Nanobody design against a bacterial antibiotic biosynthesis monooxygenase

The target was a bacterial antibiotic biosynthesis monooxygenase, with this sequence: MSQIAIIVEFQLEPGKQAQFEKLIRAHAERSLKEEKGCLRFEVLQAIDSDGSLIADCIWLTELYESAEAVKEHEDSPRMPILGEAIGSLVANKRLIKAAII

The starting nanobody, numbered sequentially along its chain, was: QVQLVESGGGLVQAGGSLRLACIASGRSISDFYVAWFRQAPGKEREFVAAISKYKGYTYYGESVKGRFTISRDNAKNTVYLQMNRLKPEDTAVYFCAALENPRFFPFKPGSFDFWGQGTQVTVSS

The two are predicted to dock like this:
């Protein structure tokens, strides 16, 4: 059974990062605490090649023990609630799903 | 690639019932978070009900809660919408929609990737 990585890049609306961080950090914390199959959930501030912050750009890196663990995460009743809460804060998102090889 | 075809629409008197079916082909319906939306003439599409792809959690729009029931039959590759105690306000074209990767999404038409062509439901007074 392959472990599954999820990477999400968020581009946020200007001035919304503090509010977004509060919501997404709570989501990360609950995912790690409540889902045995969620092995890693990190909230990252994007930086450029010189280490300077790239404003309004937040990344998530997630690791799940299996495809089934991802399905359980995606089914969570918290997911549509979070989607409503962050919808006006996010200008764009990109999601990558990959198996560990 | 999944194709969705709705059926079961028609004309019914107020207080009556209908069961809509959303039949999937090309892919298993169990790969998707599935929702019903409806659109009355001159209005935007409205969320009706949804069923999650793994555990089958169900969600309902406020105007249909307690009257409509969404369910899934993986063996028939079909999602159903049982509509009871129908009202004239339920008159609309009903659409089945599917979402493969349900991450950070509200129950809005823009969240869903695949759509059926719709089935007309008309409730007479």
């Amino acid at each position: 059974m392959s472990q599954i990585a999820i990477i999400v890049e968020f581009q946020l609306e200007p001035g919304k990062q503090a509010q977004f961080e509060k919501l997404i950090r709570a989501h990360a914390e609950r995912s790690l605490k409540e889902e045995k199959g969620c092995l890693r959930f990190e909230v990252l501030q994007a930086i450029d090649s010189d280490g300077s912050l790239i404003a309004d750009c937040i990344w998530l890196t997630e690791l799940y023990e299996s495809a089934e663990a991802v399905k359980e995460h995606e089914d969570s009743p918290r997911m549509p609630i979070l989607g409503e809460a962050i919808g006006s804060l996010v200008a764009n998102k990109r999601l990558i799903k990959a198996a560990i090889i | 690639q999944v194709q969705l075809v709705e059926s079961g629409g028609g004309l019914v008197q107020a207080g009556g019932s209908l069961r809509l079916a959303c039949i999937a082909s090309g892919r298993s319906i169990s790969d998707f978070y599935v929702a019903w939306f409806r659109q009355a003439p001159g209005k935007e599409r409205e969320f009706v009900a949804a069923i999650s792809k793994y555990k089958g959690y169900t969600y309902y729009g406020e105007s249909v809660k307690g009257r409509f029931t969404i369910s899934r039959d993986n063996a028939k590759n079909t999602v159903y919408l049982q509509m009871n105690r129908l009202k004239p306000e339920d008159t609309a074209v009903y659409f089945c929609a599917a979402l493969e990767n349900p991450r950070f999404f509200p129950f809005k038409p823009g969240s869903f990737d695949f759509w059926g062509q719709g089935t007309q439901v008309t409730v007479s007074s």

All the structures and binding outcomes here were predicted by computation, and none was measured.

We began with Y57R/R103N. The nanobody's Y57, in CDR2, lay against target D75 and P77. Its R103, in CDR3, touched target I6, E74 and L95, formed a salt bridge with E62 and made a backbone hydrogen bond to K93. This mutant was predicted to bind far worse, so the starting design remained our baseline. No reliable pose emerged, but a short, neutral asparagine probably could not replace arginine's reach to E62.

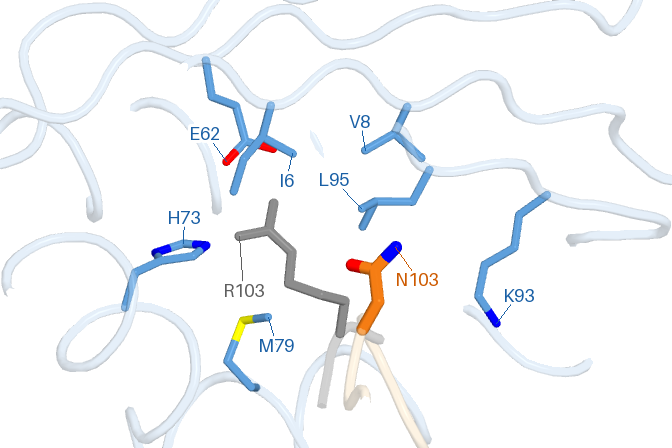
R103N is shown near target I6, E62, K93 and L95, with the old side chain gray, the new one orange and target residues blue. Each close-up shows one of several predicted models, with close polar atoms joined by dashes; the discussion ignores those that don't recur across predictions.

Y57Q/F107M replaced the same tyrosine along with CDR3's F107, which rested on target P80. Predicted affinity fell sharply, and the complex had no trustworthy structure. Aromatic rings stack well on proline, so losing the ring over P80 may have contributed.

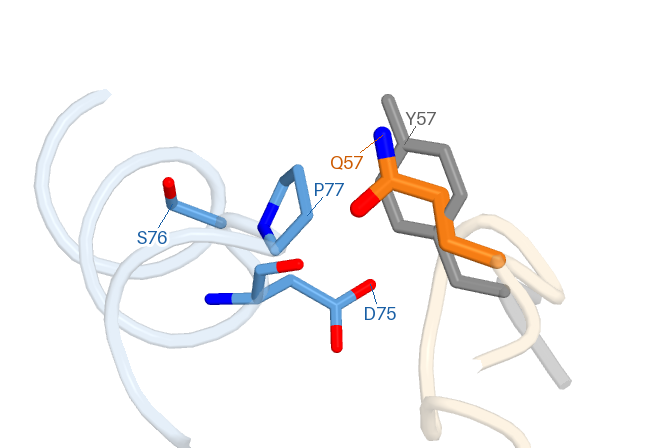
Y57Q is shown beside target D75, S76 and P77.

In K53N/P106D, the CDR2 lysine had paired with target E74 and bonded through its backbone to D75, while the CDR3 proline had touched G83 and E84. The changes were expected to weaken the complex greatly. The model could not place this mutant confidently, although an aspartate beside target E84 would plausibly be repelled.

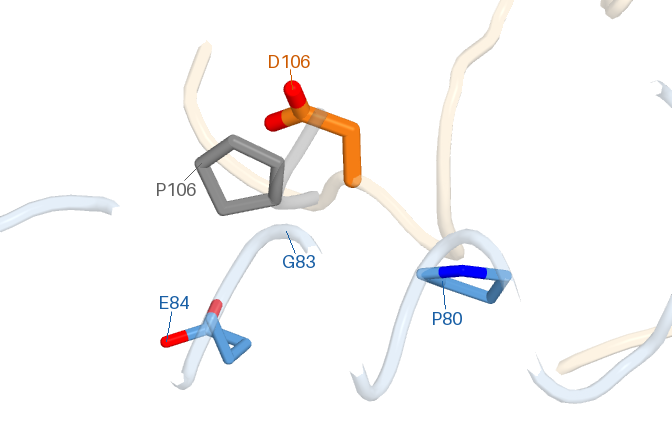
P106D is laid onto the earlier design's pose near target P80, G83 and E84.

Next came Y54F/P102A. The nanobody's Y54 lay along target K71, E72 and D75, with a backbone hydrogen bond to D75, and its P102 touched E74. Predicted affinity was essentially maintained, and we kept the baseline. F54 retained those contacts and added target E68, while A102 only grazed E74 and M79. Elsewhere, nanobody Y33 bonded to the D75 backbone, R103 paired with E74 and F104 reached I24. The tyrosine hydroxyl seemed dispensable.

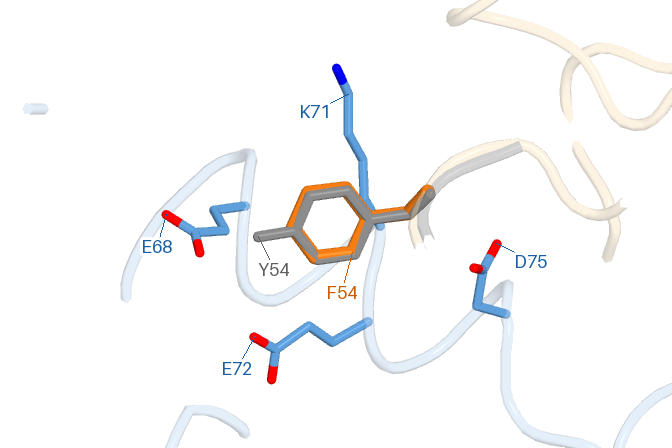
Y54F is shown with target E68, K71, E72 and D75.

P102K/P106R put positive charges in place of the prolines touching target E74 and G83/E84. The modelled interface bound about as well as before, so neither change was kept. K102 found no steady partner, R106 lay against target E84 and G87, and nanobody Y33 bonded to the E74 backbone. Neither new charge formed a salt bridge, perhaps explaining the lack of gain.

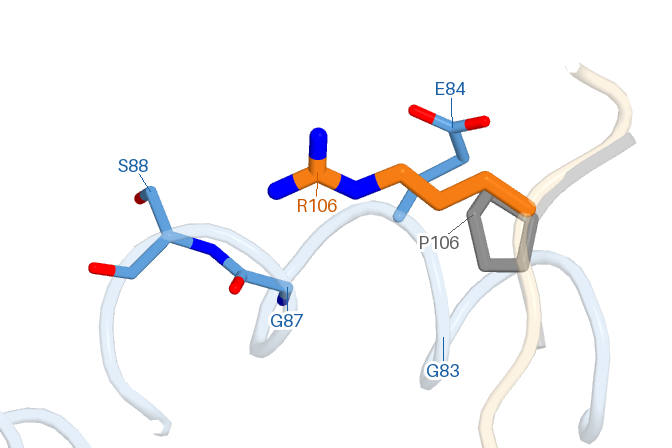
P106R is shown with target G83, E84, G87 and S88.

Y54H/G56S changed the CDR2 ring lying along target K71, E72 and D75, and a glycine that just brushed D75. The prediction was a large loss of affinity, with no dependable pose. Histidine's smaller, more polar ring may have covered the helix poorly, or the loop may have needed glycine's flexibility.

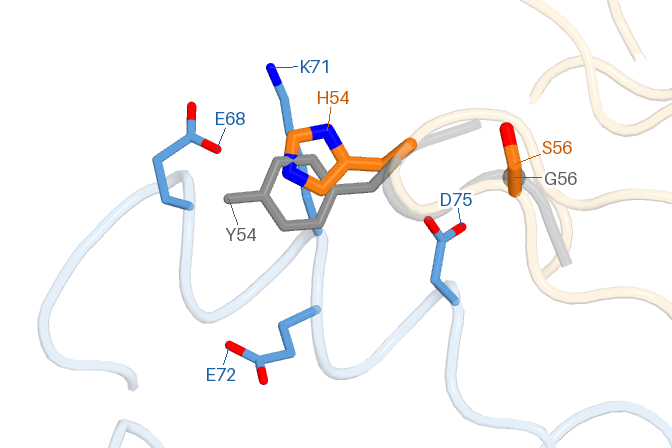
Y54H and G56S are shown near target E68, K71, E72 and D75.

With S52K/F107V, we replaced a CDR2 serine hydrogen-bonded to target D75 and the phenylalanine on P80. The complex was expected to be much weaker, and its arrangement was uncertain. Lysine suits aspartate in charge, but it may have been too long for the serine's place, and valine offered P80 no ring.

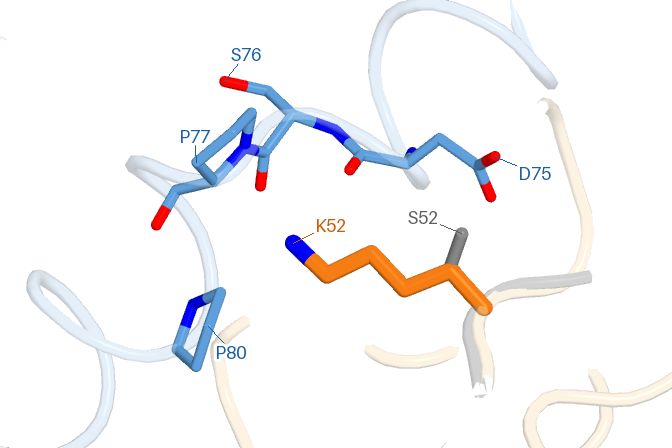
S52K is laid onto the earlier design's pose near target D75, S76, P77 and P80.

Y33N/R103L changed a CDR1 tyrosine that skimmed target P80 and the arginine paired with E62. Computed affinity dropped steeply, leaving no credible pose. Leucine might suit target I6 and L95, but it could not form the salt bridge, a likely cost.

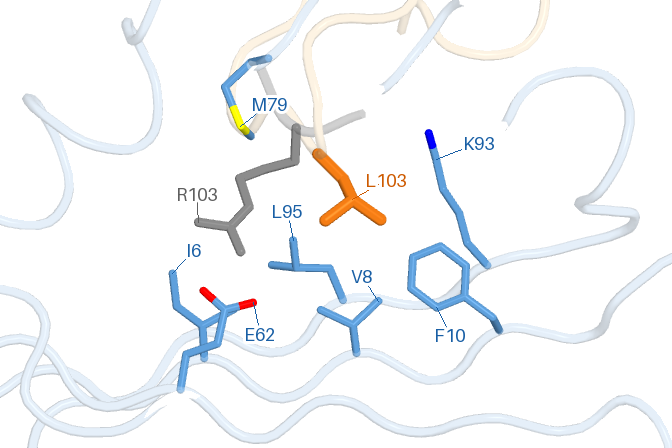
R103L is shown among target I6, V8, E62, M79, K93 and L95.

S52R/K53N altered neighboring CDR2 residues that both bonded to target D75, the lysine also pairing with E74. This mutant was predicted to bind far worse and could not be positioned reliably. Another long side chain at 52 had failed, suggesting crowding, though K53N had also appeared in an earlier loss.

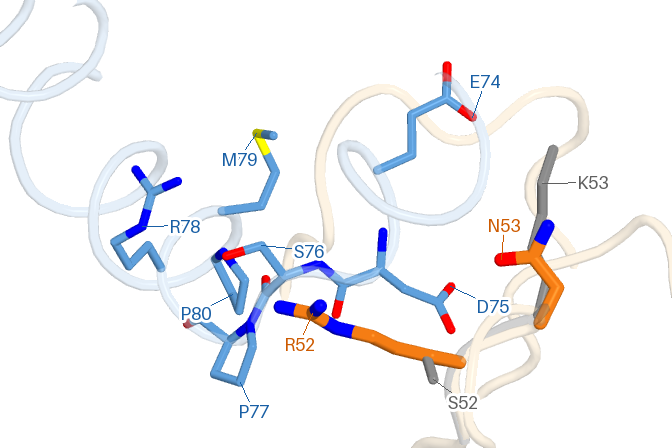
S52R and K53N are laid onto the earlier design's pose beside target E74 through P80.

Y57R/P106S replaced the tyrosine on target D75 and P77 and the proline on G83 and E84. The pair was predicted to enhance affinity, and it became the baseline. R57 touched P77, S106 touched E84, and nanobody Y54 lost contact with E72. These contacts did not explain the gain, although extra positive charge may have suited the acidic surface. Since Y57R was tolerated here, R103N looked the likelier cause of the first mutant's loss.

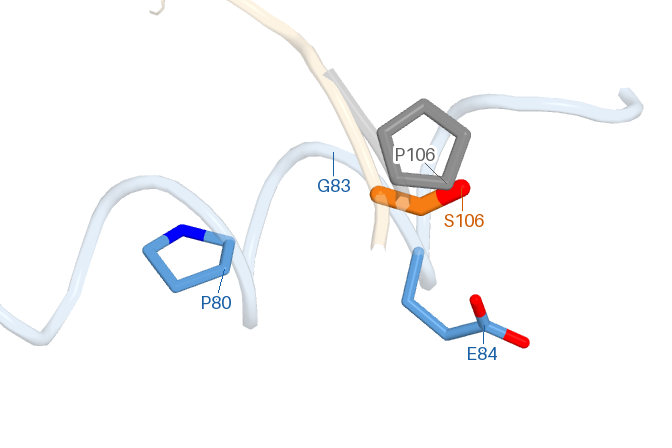
P106S is shown with target P80, G83 and E84.

On that baseline we tried R103N/S106G. The arginine touched target I6, E74 and L95 and paired with E62, and the serine touched E84. The changes were expected to weaken the complex severely. N103 managed only L95 and a backbone bond to K93, while G106 hardly met the target. Nanobody F107 gained a backbone bond to E84, and F104 lost K93. The missing salt bridge was again a probable cost.

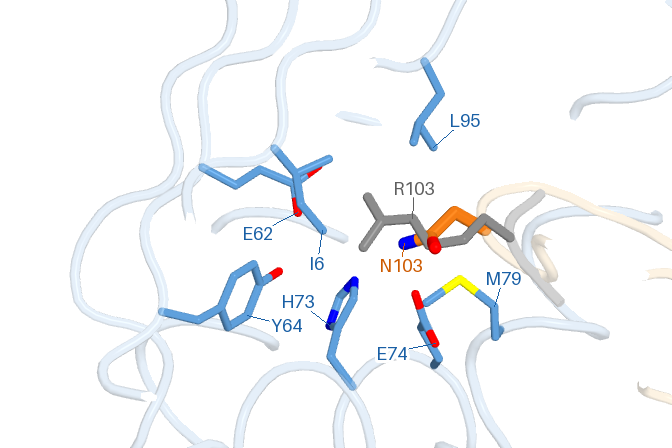
R103N is shown with target I6, E62, E74, M79 and L95.

In P102R/S106V, the proline had been grazing target E74 and M79, and the serine touching E84. Predicted affinity decreased greatly, with no convincing pose. Lysine at 102 and arginine at 106 had been tolerated, so size alone seemed an unlikely explanation, and the cause stayed unclear.

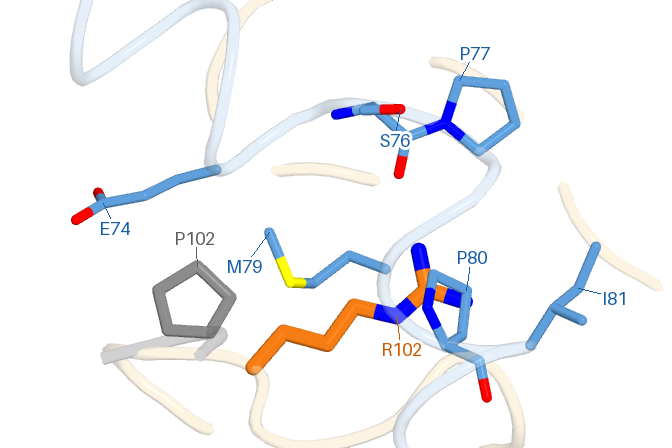
P102R is laid onto the earlier design's pose near target E74, P77, M79 and P80.

F104Q/F105I changed adjacent CDR3 rings. F104 sat among target V8, F10, L82, I86 and K93, and F105 lay on M79 and P80. Modelled binding was far worse, and no pose could be trusted. Polar glutamine was probably a poor match for that largely hydrophobic pocket, though the isoleucine may have shared the blame.

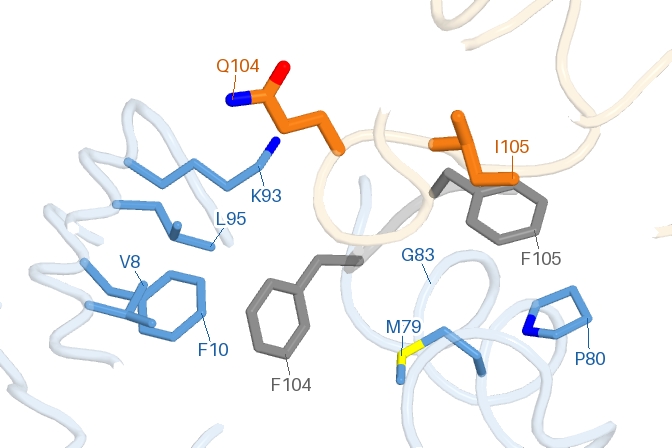
F104Q and F105I are laid onto the earlier design's pose near target V8, F10, M79, P80 and K93.

Then came K53S/K108R. In this baseline, the nanobody's K53 made only a backbone bond to target D75, and its K108, in CDR3, formed a salt bridge with E84. The prediction was higher affinity, and both changes joined the baseline. Both interactions survived, while nanobody Y33 bonded to the E74 backbone and Y54 regained E72. A backbone bond needs no lysine, and arginine may have held E84 better, but we could not separate their contributions.

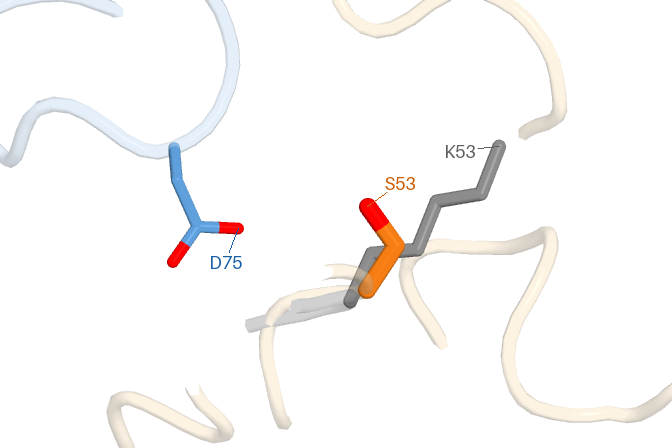
K53S is shown beside target D75.

G56S/F107Y changed the glycine brushing target D75 and the ring on P80. The complex was expected to weaken, and the baseline stood. Both new residues kept those contacts, but nanobody Y33 lost its bond to E74 and Y59 lost its contact with P80. Even these small additions may have nudged neighbors out of place.

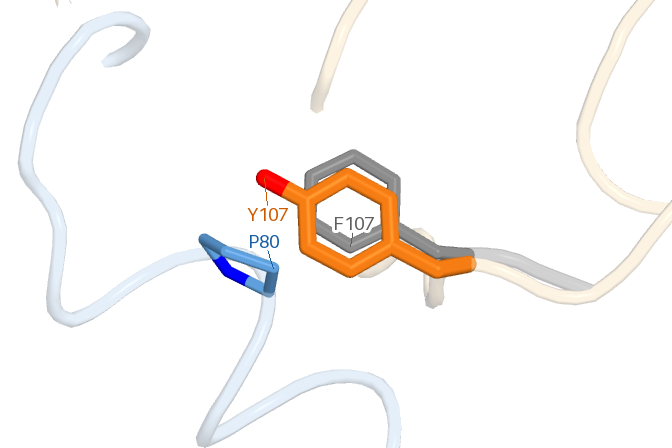
F107Y is shown against target P80.

S52N/Y54D replaced the serine bonded to target D75 and the tyrosine along K71, E72 and D75. Computed affinity fell a long way, and the pose was unresolved. Aspartate removed the ring and brought negative charge to an acidic helix, both plausible penalties.

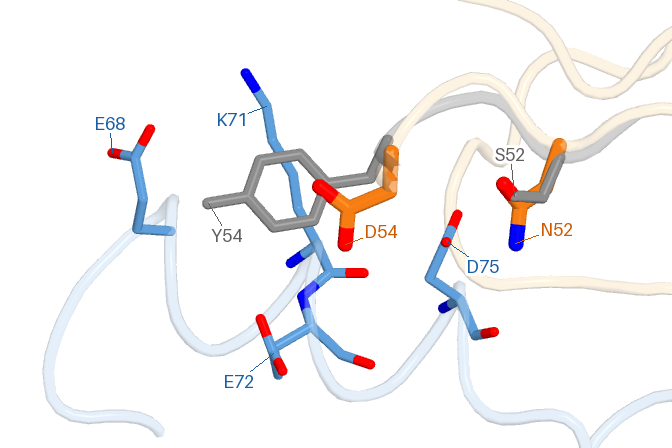
Y54D and S52N are laid onto the earlier design's pose near target E68, K71, E72 and D75.

In Y33W/N101V, the tyrosine had bonded to the backbone of target E74, while the CDR3 asparagine had no steady target contact. The mutant was predicted to bind better and became the baseline. W33 lay against target D75 and P80, so its broader ring may have been worth more than the lost bond. V101 also stayed clear of the target, though it could have helped shape the loop.

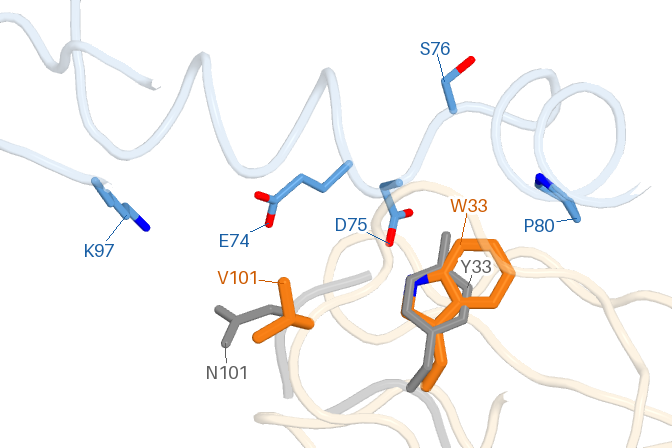
Y33W and N101V are shown with target E74, D75, S76, P80 and K97.

R103W/S106N replaced the arginine, which now paired with both target E62 and E74, and the serine on E84. The changes were predicted to reduce affinity and were dropped. W103 spread over target I6, E62, Y64, H73, E74, M79 and L95, with a hydrogen bond to E74, and N106 bonded to E84. Wider contact apparently did not make up for the lost salt bridges.

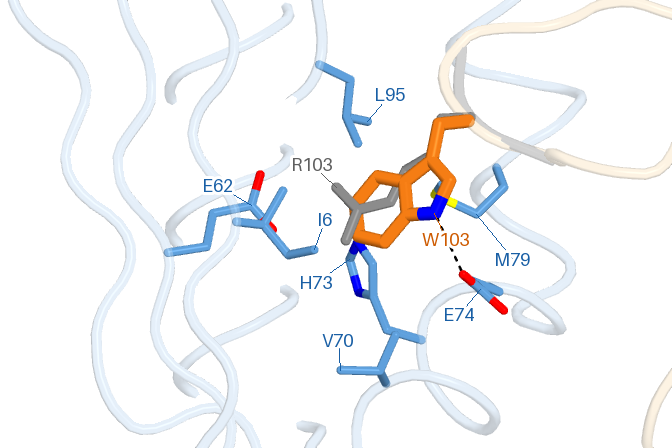
R103W is shown among target I6, E62, H73, E74, M79 and L95.

W33Y/S106N changed the tryptophan on target D75 and P80 and the serine on E84. The complex was expected to be much weaker. Y33 made hydrogen bonds to D75 and the E74 backbone but no longer covered P80, and N106 touched G83 and E84. This was consistent with tryptophan helping, although S106N had now featured in both losses against this baseline.

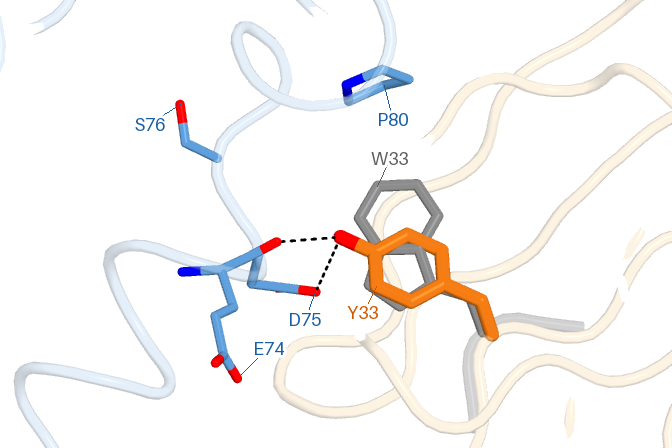
W33Y is shown with target E74, D75, S76 and P80.

The best design therefore carried Y33W/K53S/Y57R/N101V/P106S/K108R. It had a confidently modelled interface and was predicted to bind far better than the start.

Its sequence was: QVQLVESGGGLVQAGGSLRLACIASGRSISDFWVAWFRQAPGKEREFVAAISSYKGRTYYGESVKGRFTISRDNAKNTVYLQMNRLKPEDTAVYFCAALEVPRFFSFRPGSFDFWGQGTQVTVSS

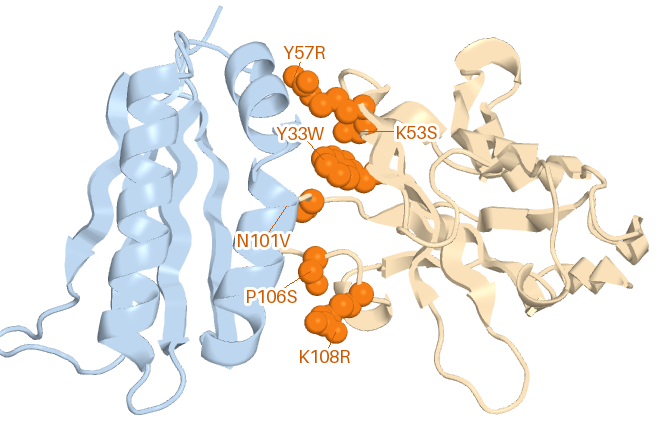
The final complex is shown with the target pale blue, the nanobody pale orange and side chains that differ from the start as orange spheres.

So what did this target want? With changes always made in pairs, the lessons are inferences. In CDR3, the predictions favored arginine at 103 for target E62 and E74, phenylalanine at 104 in the pocket around V8, F10, L60, L82 and I86, and phenylalanines at 105 and 107 on P80. Near target E84, they favored serine at 106 and arginine at 108.

In CDR1 and CDR2, they favored tryptophan at 33 over target D75 and P80, serine at 52 bonded to D75, and tyrosine or phenylalanine at 54 along the helix. The backbone of nanobody residues 53 to 55 also held D75, with glycine retained at 56, while K55 and R57 ended up paired with target E72 and D75.

The predictions argued against acidic side chains facing this acidic surface, anything larger than serine at 52, giving up the rings around target P80 or in the pocket, and trading the charge at 103 for more contact.